Substitutions in a minibinder against a MutS-like N-terminal domain

The target was the DNA mismatch repair protein MutS-like N-terminal domain-containing protein from Rotaria sp. Silwood1.

Target sequence: MNIDDEEILNESTNILKNDITSTVDTDFYLAYKKLPNKTAVTIRLFERNDYYTCHGDDALFIARELLHSTNALKYWKTSDGNKPLETIYVSNKQFENILRKLLLIKQYRVEIWKKTQKLSNDWTLAYHVSSIESS

Starting binder sequence: SDDFDSDEDSIIEALFRLYMRFRDNGVRPSEEDFRALARRISRASGEERSEAIQLLRILLRNAGINSEAFLERYLGL

Folding the sequences together gives this model.
């Protein structure tokens, strides 16, 4: 294994975590790819047991624009061989801070997606809040 | 319990839980739920209180509730 490869090194911890998670989360990635289009000022959070996740461009936005650091980014292995899916794990404590920044400062729309049933691999838009009245 | 007075939740999270309960059930939160939330907001520090009020206004609007009437009735604003 080449430790000198920056992408491989940066992803080694994330790949091991993502390999375990992606074995369970392959169905999520397929569902994620099928989500309807959204505006660039919409952030999607996906409800998990006692936390949320955020993915893709939304995760990059949160890391760069709200957290001002990429340290929170994790990468899930994708089932189709494309680049790993950017992922941020959002604790309940971070959820408050992220909502505050998105709604009060950035004036974004926030969507919260939930599984339709506890054992389902189907996701539905459970809640949405827009800070902008005329949207 | 799902009580909005929970010490484990922040005020911001409690506000969002209130909104989610309203959306899930289609039933306006009870007078008691609103009073409990108002007490928490009144006890908050100045910045936290101000942000909580701003977020509450946003959530009420998204729930179709007259935010000005609510703020006057329960928070004296």
């Amino acid at each position: 294994m080449n430790i000198d490869d920056e992408e491989i090194l940066n992803e080694s911890t994330n790949i091991l975590k993502n390999d375990i998670t992606s074995t369970v989360d392959t169905d999520f990635y397929l569902a994620y790819k099928k989500l309807p289009n959204k505006t660039a000022v919409t952030i999607r959070l996906f409800e998990r047991n006692d936390y949320y996740t955020c993915h893709g461009d939304d995760a990059l936005f949160i890391a760069r624009e709200l957290l001002h650091s990429t340290n929170a980014l994790k990468y899930w292995k994708t089932s189709d061989g494309n680049k790993p899916l950017e992922t941020i794990y959002v604790s309940n404590k971070q959820f408050e801070n992220i909502l505050r920044k998105l709604l009060l400062i950035k004036q974004y729309r926030v969507e919260i997606w939930k599984k339709t049933q506890k054992l389902s691999n189907d996701w539905t838009l459970a809640y949405h809040v827009s800070s902008i009245e005329s949207s | 319990s799902d009580d909005f007075d929970s010490d484990e939740d922040s005020i911001i999270e409690a506000l969002f839980r209130l909104y989610m309960r309203f959306r899930d059930n289609g039933v306006r939160p009870s007078e008691e739920d609103f009073r409990a939330l108002a007490r928490r907001i009144s006890r908050a520090s100045g910045e936290e209180r101000s942000e909580a009020i701003q977020l509450l206004r946003i959530l009420l609007r998204n729930a179709g509730i007259n935010s000005e009437a609510f703020l006057e009735r329960y928070l004296g604003l």

All structures and outcomes described here were computed, and none has been tested by experiment.

The first candidate, D24E, was predicted to gain affinity over the starting design. In the binder's first helix, D24 had touched the target's Y127 and formed a hydrogen bond with it. Glutamate kept the contact and exchanged the hydrogen bond for a salt bridge with the target's K114. Its extra methylene probably brought the lysine within reach, outweighing a new approach to the target's like-charged E47. This candidate became the current lead.

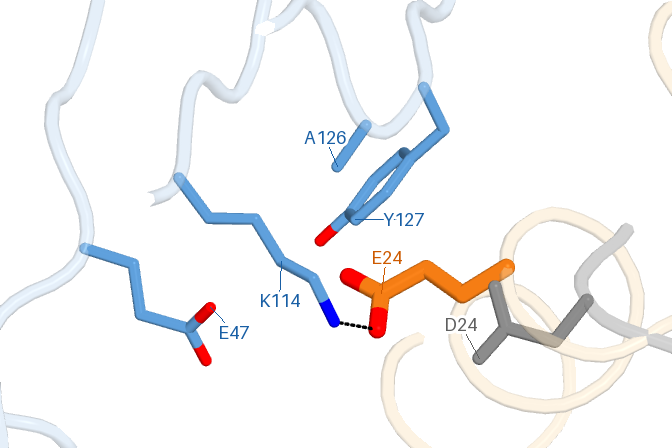
D24E beside the target's E47, K114, A126 and Y127, with the old side chain in gray, the new one in orange and target residues in blue. Here and below, any dashes link polar atoms that lie close in one sampled model; the text goes by what most predictions agree on, which may be fewer bonds.

E51D, in the binder's third helix, strongly disfavored binding in the prediction and was dropped. Aspartate retained both the salt bridge to the target's R100 and the contact with its L104. Elsewhere, binder Y19 lost touch with target Y127, while binder E24 gained a hydrogen bond to that tyrosine and moved away from target E47. These small changes did not explain so large a loss.

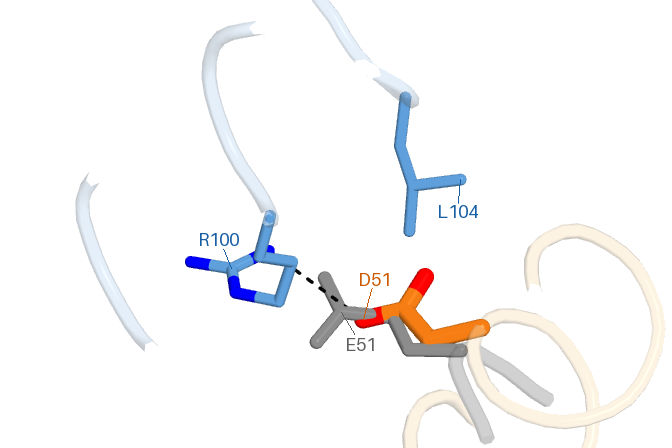
E51D with the target's R100 and L104.

For predicted binding, R61T was very harmful. In the current lead, this third-helix arginine formed hydrogen bonds to the backbone of the target's S130 and S131. Threonine made no lasting contact, the binder shifted, and its I58 came away from target L103. The short side chain presumably could not span the gap to the target backbone. R61 was retained.

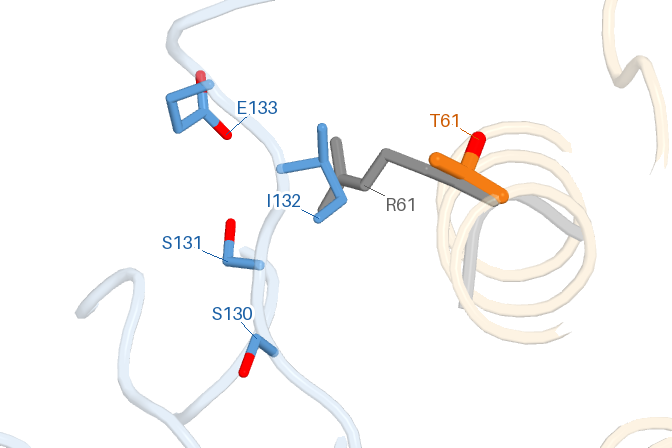
R61T with target residues S130 to E133.

Modelled binding after Y19R+R23F+E51D was greatly reduced, and the binder could no longer be placed reliably. Y19 had rested against the target's Y127 and V129 and formed a hydrogen bond to the H128 backbone, and binder R23 had also touched Y127. An arginine at position 19 may have suited that largely nonpolar patch poorly, but E51D had already been damaging alone, so the loss could not be apportioned. The candidate was discarded.

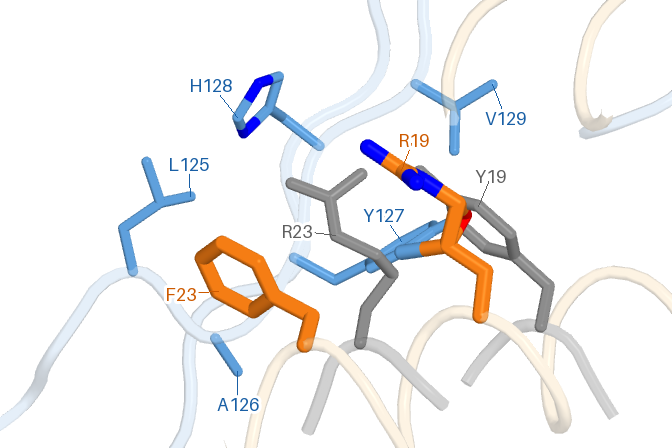
Y19R and R23F with target residues L125 to V129.

With F16R+E51R, predicted affinity fell far below that of the current lead, and no dependable binding arrangement emerged. The first-helix F16 had lain against the target's E96, L99 and L103, while E51 had paired with its R100. The substitutions would put a charge beside the leucines and make one arginine face another. Either could have been responsible, and neither was kept.

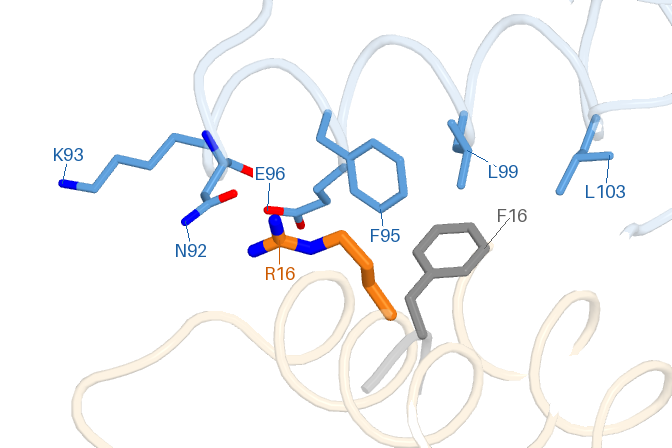
F16R, laid onto the earlier design's pose, with target residues including F95, E96, L99 and L103.

In the S10A+Y19R+E24L candidate, the computed association was much weaker than in the current lead, and the binder's position was again uncertain. S10, in a binder loop, had no persistent target contact at this stage. The other substitutions removed the ring of Y19 and the charge that paired E24 with the target's K114. Both were plausible costs, though neither was isolated, and the current lead stood.

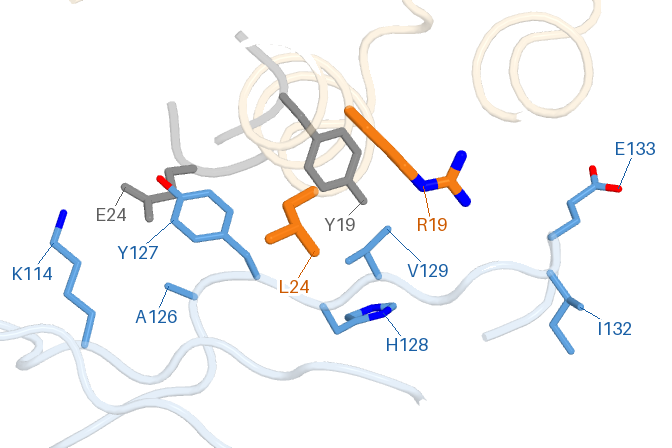
Y19R and E24L with target residues including K114, Y127, H128 and V129.

The I12R candidate was predicted to lose much of its affinity and was rejected. In the current lead, this first-helix isoleucine made no consistent target contact. Arginine reached the target's R100, bringing positive charges together, and the binder moved. Binder R23 gained a salt bridge to target E47 and Y19 met target L99, but F16 lost target L103 and Y19 lost its backbone hydrogen bond. Repulsion from R100 was a likely cause of the displacement.

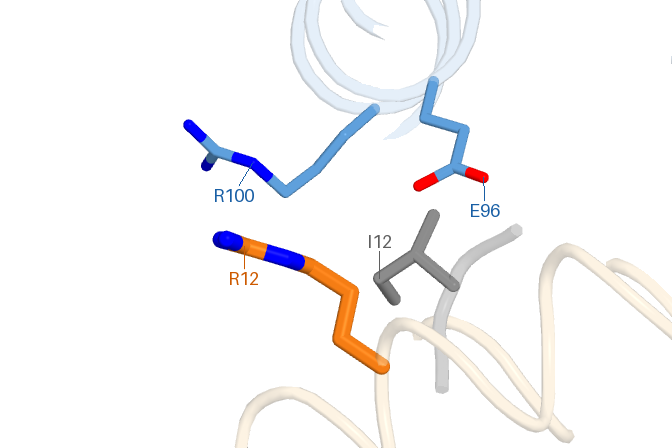
I12R with the target's E96 and R100.

L59I+R61Q, both in the third helix, heavily disfavored modelled binding and left no trustworthy placement of the binder. L59 had touched the target's V129, and isoleucine would alter the shape of that contact by branching nearer the backbone. Glutamine, shorter than arginine and uncharged, may have failed to hold the target backbone at S130 and S131. That would agree with R61T, although L59I was not tried separately. Neither was carried forward.

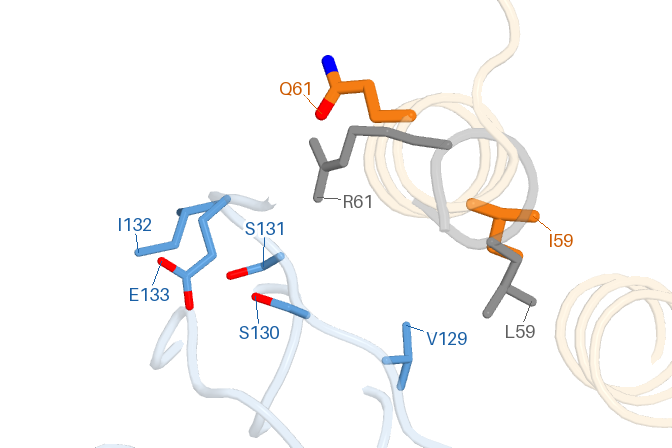
R61Q and L59I with target residues V129 to E133.

For predicted binding, F16W was beneficial. Phenylalanine had contacted only the target's helical residues E96, L99 and L103. Tryptophan kept L99, gave up the other two, and reached F95 along with the strand residues I112, Y127 and V129. The larger ring appeared to fill a hydrophobic space between helix and strands. Nearby, binder Y19 lost contact with target Y127, and binder E24 formed a hydrogen bond to it. W16 joined E24 in the current lead.

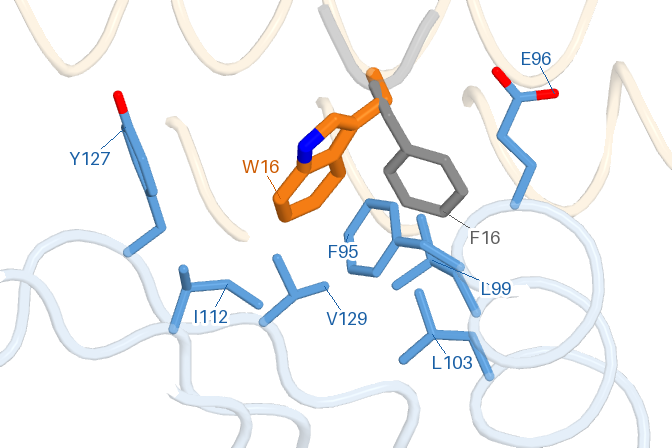
F16W with target residues including F95, L99, I112, Y127 and V129.

Computed binding after Y19F was sharply reduced. Phenylalanine still touched the target's V129 and added L99, but without the hydroxyl the hydrogen bond to the H128 backbone disappeared. Binder W16 also lost target Y127 and V129, and binder I12 lost a contact it had by then made with target R100. The hydroxyl may therefore have helped seat the first helix in this design, and Y19 was kept.

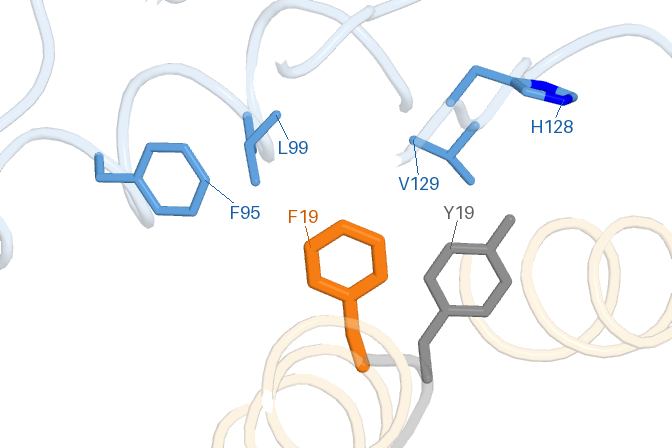
Y19F with the target's F95, L99, H128 and V129.

With E13M+M20R, both in the first helix, predicted affinity rose. E13 had sat against the target's like-charged E96. Methionine kept that contact without the repulsion and also reached target F95. R20 lay against target Y127, as M20 had. Binder W16 gained a hydrogen bond to Y127 as E24 lost its own, and Y19 touched that ring again. Relief of the charge conflict was an attractive explanation, but the substitutions were not separated. Both entered the current lead.

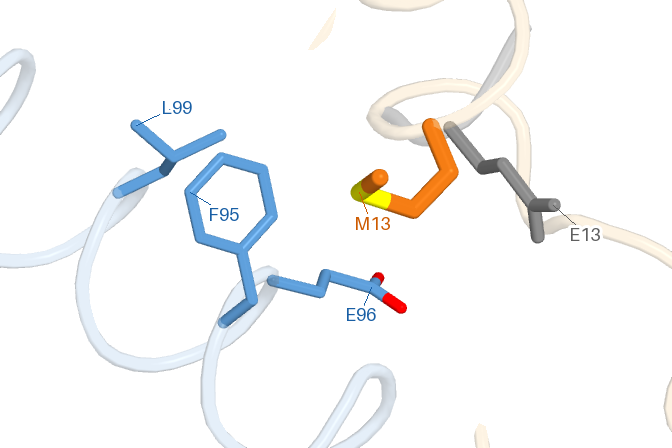
E13M with the target's F95, E96 and L99.

In the M13W+E24Y candidate, the modelled interaction was weaker than in the current lead. W13 preserved the contacts with the target's F95 and E96 and added N92. Y24 touched the target's K114, A126 and Y127 but could not form the salt bridge to K114. The added surface apparently did not make up for the lost charge pair, although the tryptophan might also have fitted poorly. The pair was set aside.

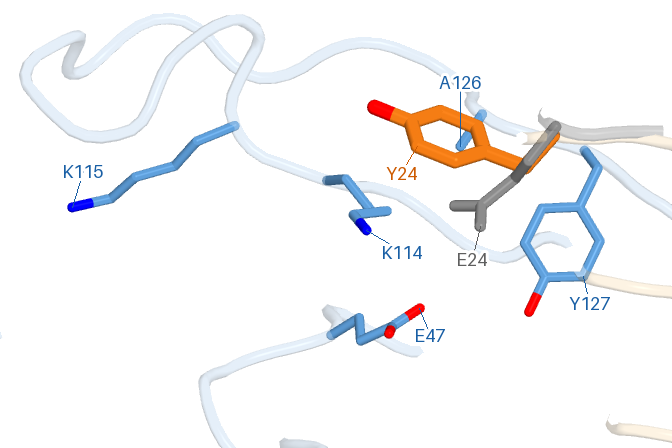
E24Y with target residues including E47, K114, A126 and Y127.

The R20V+E51I+I58S candidate was expected to lose a great deal of affinity, and its position on the target could not be resolved. Each original residue had been in the interface: R20 against the target's Y127, E51 at its R100 and L104, and I58 against its L103 and S131. The substitutions shortened one contact, removed a salt bridge and made a hydrophobic position small and polar. Their separate costs were unknown, and none was adopted.

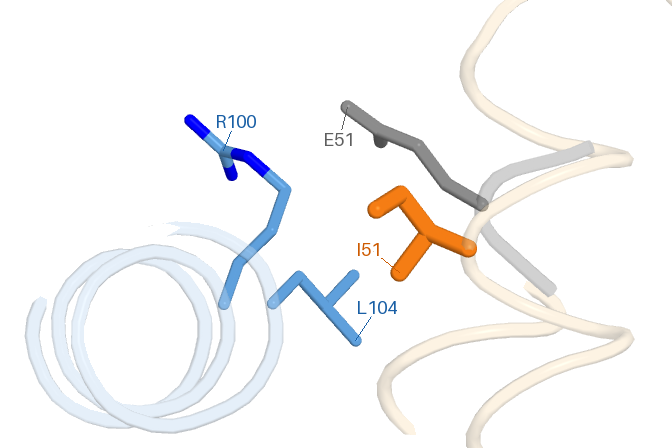
E51I, laid onto the earlier design's pose, with the target's R100 and L104.

I12F+A36P+L77V favored binding in the prediction. I12 had by now been touching the target's E96 and R100, and phenylalanine extended this to L99 and L104. Binder W16 also gained target L103. Position 36, in the second helix, and position 77, at the chain end, had no lasting target contact before or after, so F12 was the likeliest contributor, though it was not tested alone. The gain came despite binder Y19 losing target Y127 and its H128 hydrogen bond, and binder Q54 losing a hydrogen bond to the target's L104 backbone. All three substitutions passed into the current lead.

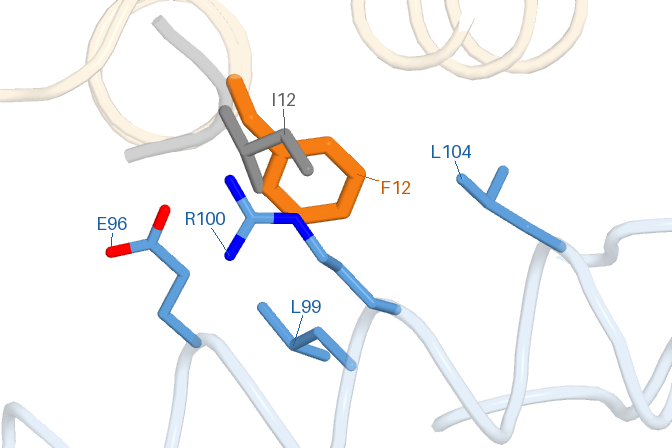
I12F with the target's E96, L99, R100 and L104.

For predicted binding, W16F+E51D was roughly inconsequential, and the current lead was retained. F16 kept the target's F95, L99 and Y127 but lost L103, I112, V129 and the hydrogen bond to Y127. D51 again maintained the R100 salt bridge and the L104 contact. The earlier results at both positions would have suggested a loss, and the contacts did not account for its absence. The advantages of W16 and E51 seemed to depend on the surrounding sequence.

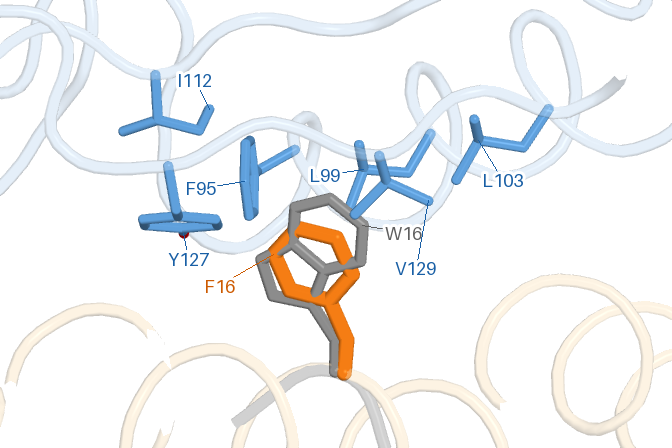
W16F with target residues including F95, L99, I112 and Y127.

Modelled binding after F12Y+R20L was markedly reduced. Y12 formed a hydrogen bond to the target's R100 backbone and stayed against R100 and L104, but left E96 and L99. L20 still touched target Y127. Binder W16, however, lost both its contact and its hydrogen bond with Y127, and binder I58 lost target L103. The new hydroxyl may have drawn the ring out of its hydrophobic seat, though R20L could also have contributed. Neither was kept.

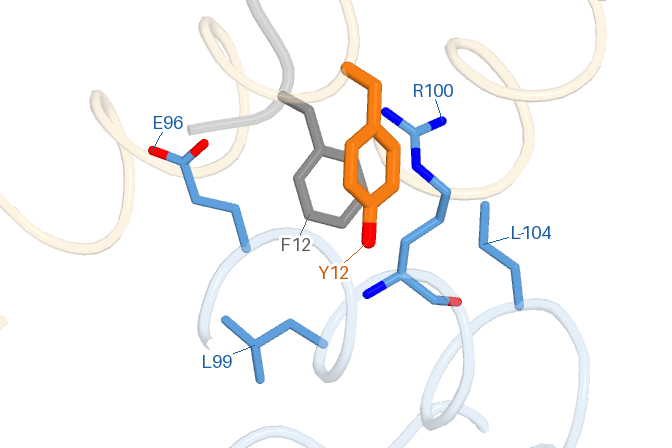
F12Y with the target's E96, L99, R100 and L104.

The best design overall carried I12F+E13M+F16W+M20R+D24E+A36P+L77V. It was predicted to bind far better than the starting design, and its interface was modelled with confidence.

Final binder sequence: SDDFDSDEDSIFMALWRLYRRFRENGVRPSEEDFRPLARRISRASGEERSEAIQLLRILLRNAGINSEAFLERYLGV

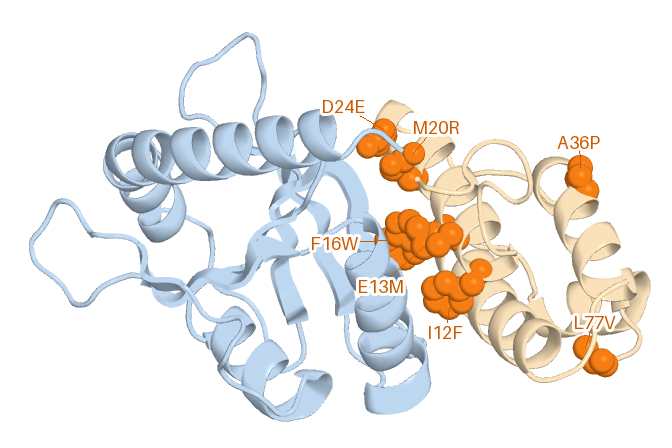
The final complex, with the target in pale blue, the binder in pale orange and the side chains that differ from the start as orange spheres.

Overall, the predictions favored a first helix that covered the target's hydrophobic surface around F95, L99, L103, L104, Y127 and V129. This meant phenylalanine at binder position 12, uncharged methionine at 13 beside target E96, and an aromatic ring at 16, where tryptophan was preferred in one setting and phenylalanine tolerated in another. Tyrosine was favored at 19, although its backbone hydrogen bond did not persist. Long side chains at 20 and 23 lay against target Y127, and glutamate at 24 paired with target K114.

In the third helix, the predictions favored an acidic residue at 51 opposite target R100, with glutamate the safer choice. Hydrophobic I58 and L59 met target L103 and V129, and N62, never varied, bonded to the target's S130 backbone. Arginine at 61 fared better than its replacements, even though it made no steady contact in the final model. The predictions argued against positive charge facing R100, against shortening R61 and against removing the Y19 hydroxyl. Less directly, because those substitutions came in combinations, they also disfavored arginine at 16 or 19, tyrosine at 12, and loss of the negative charge at 24 or 51.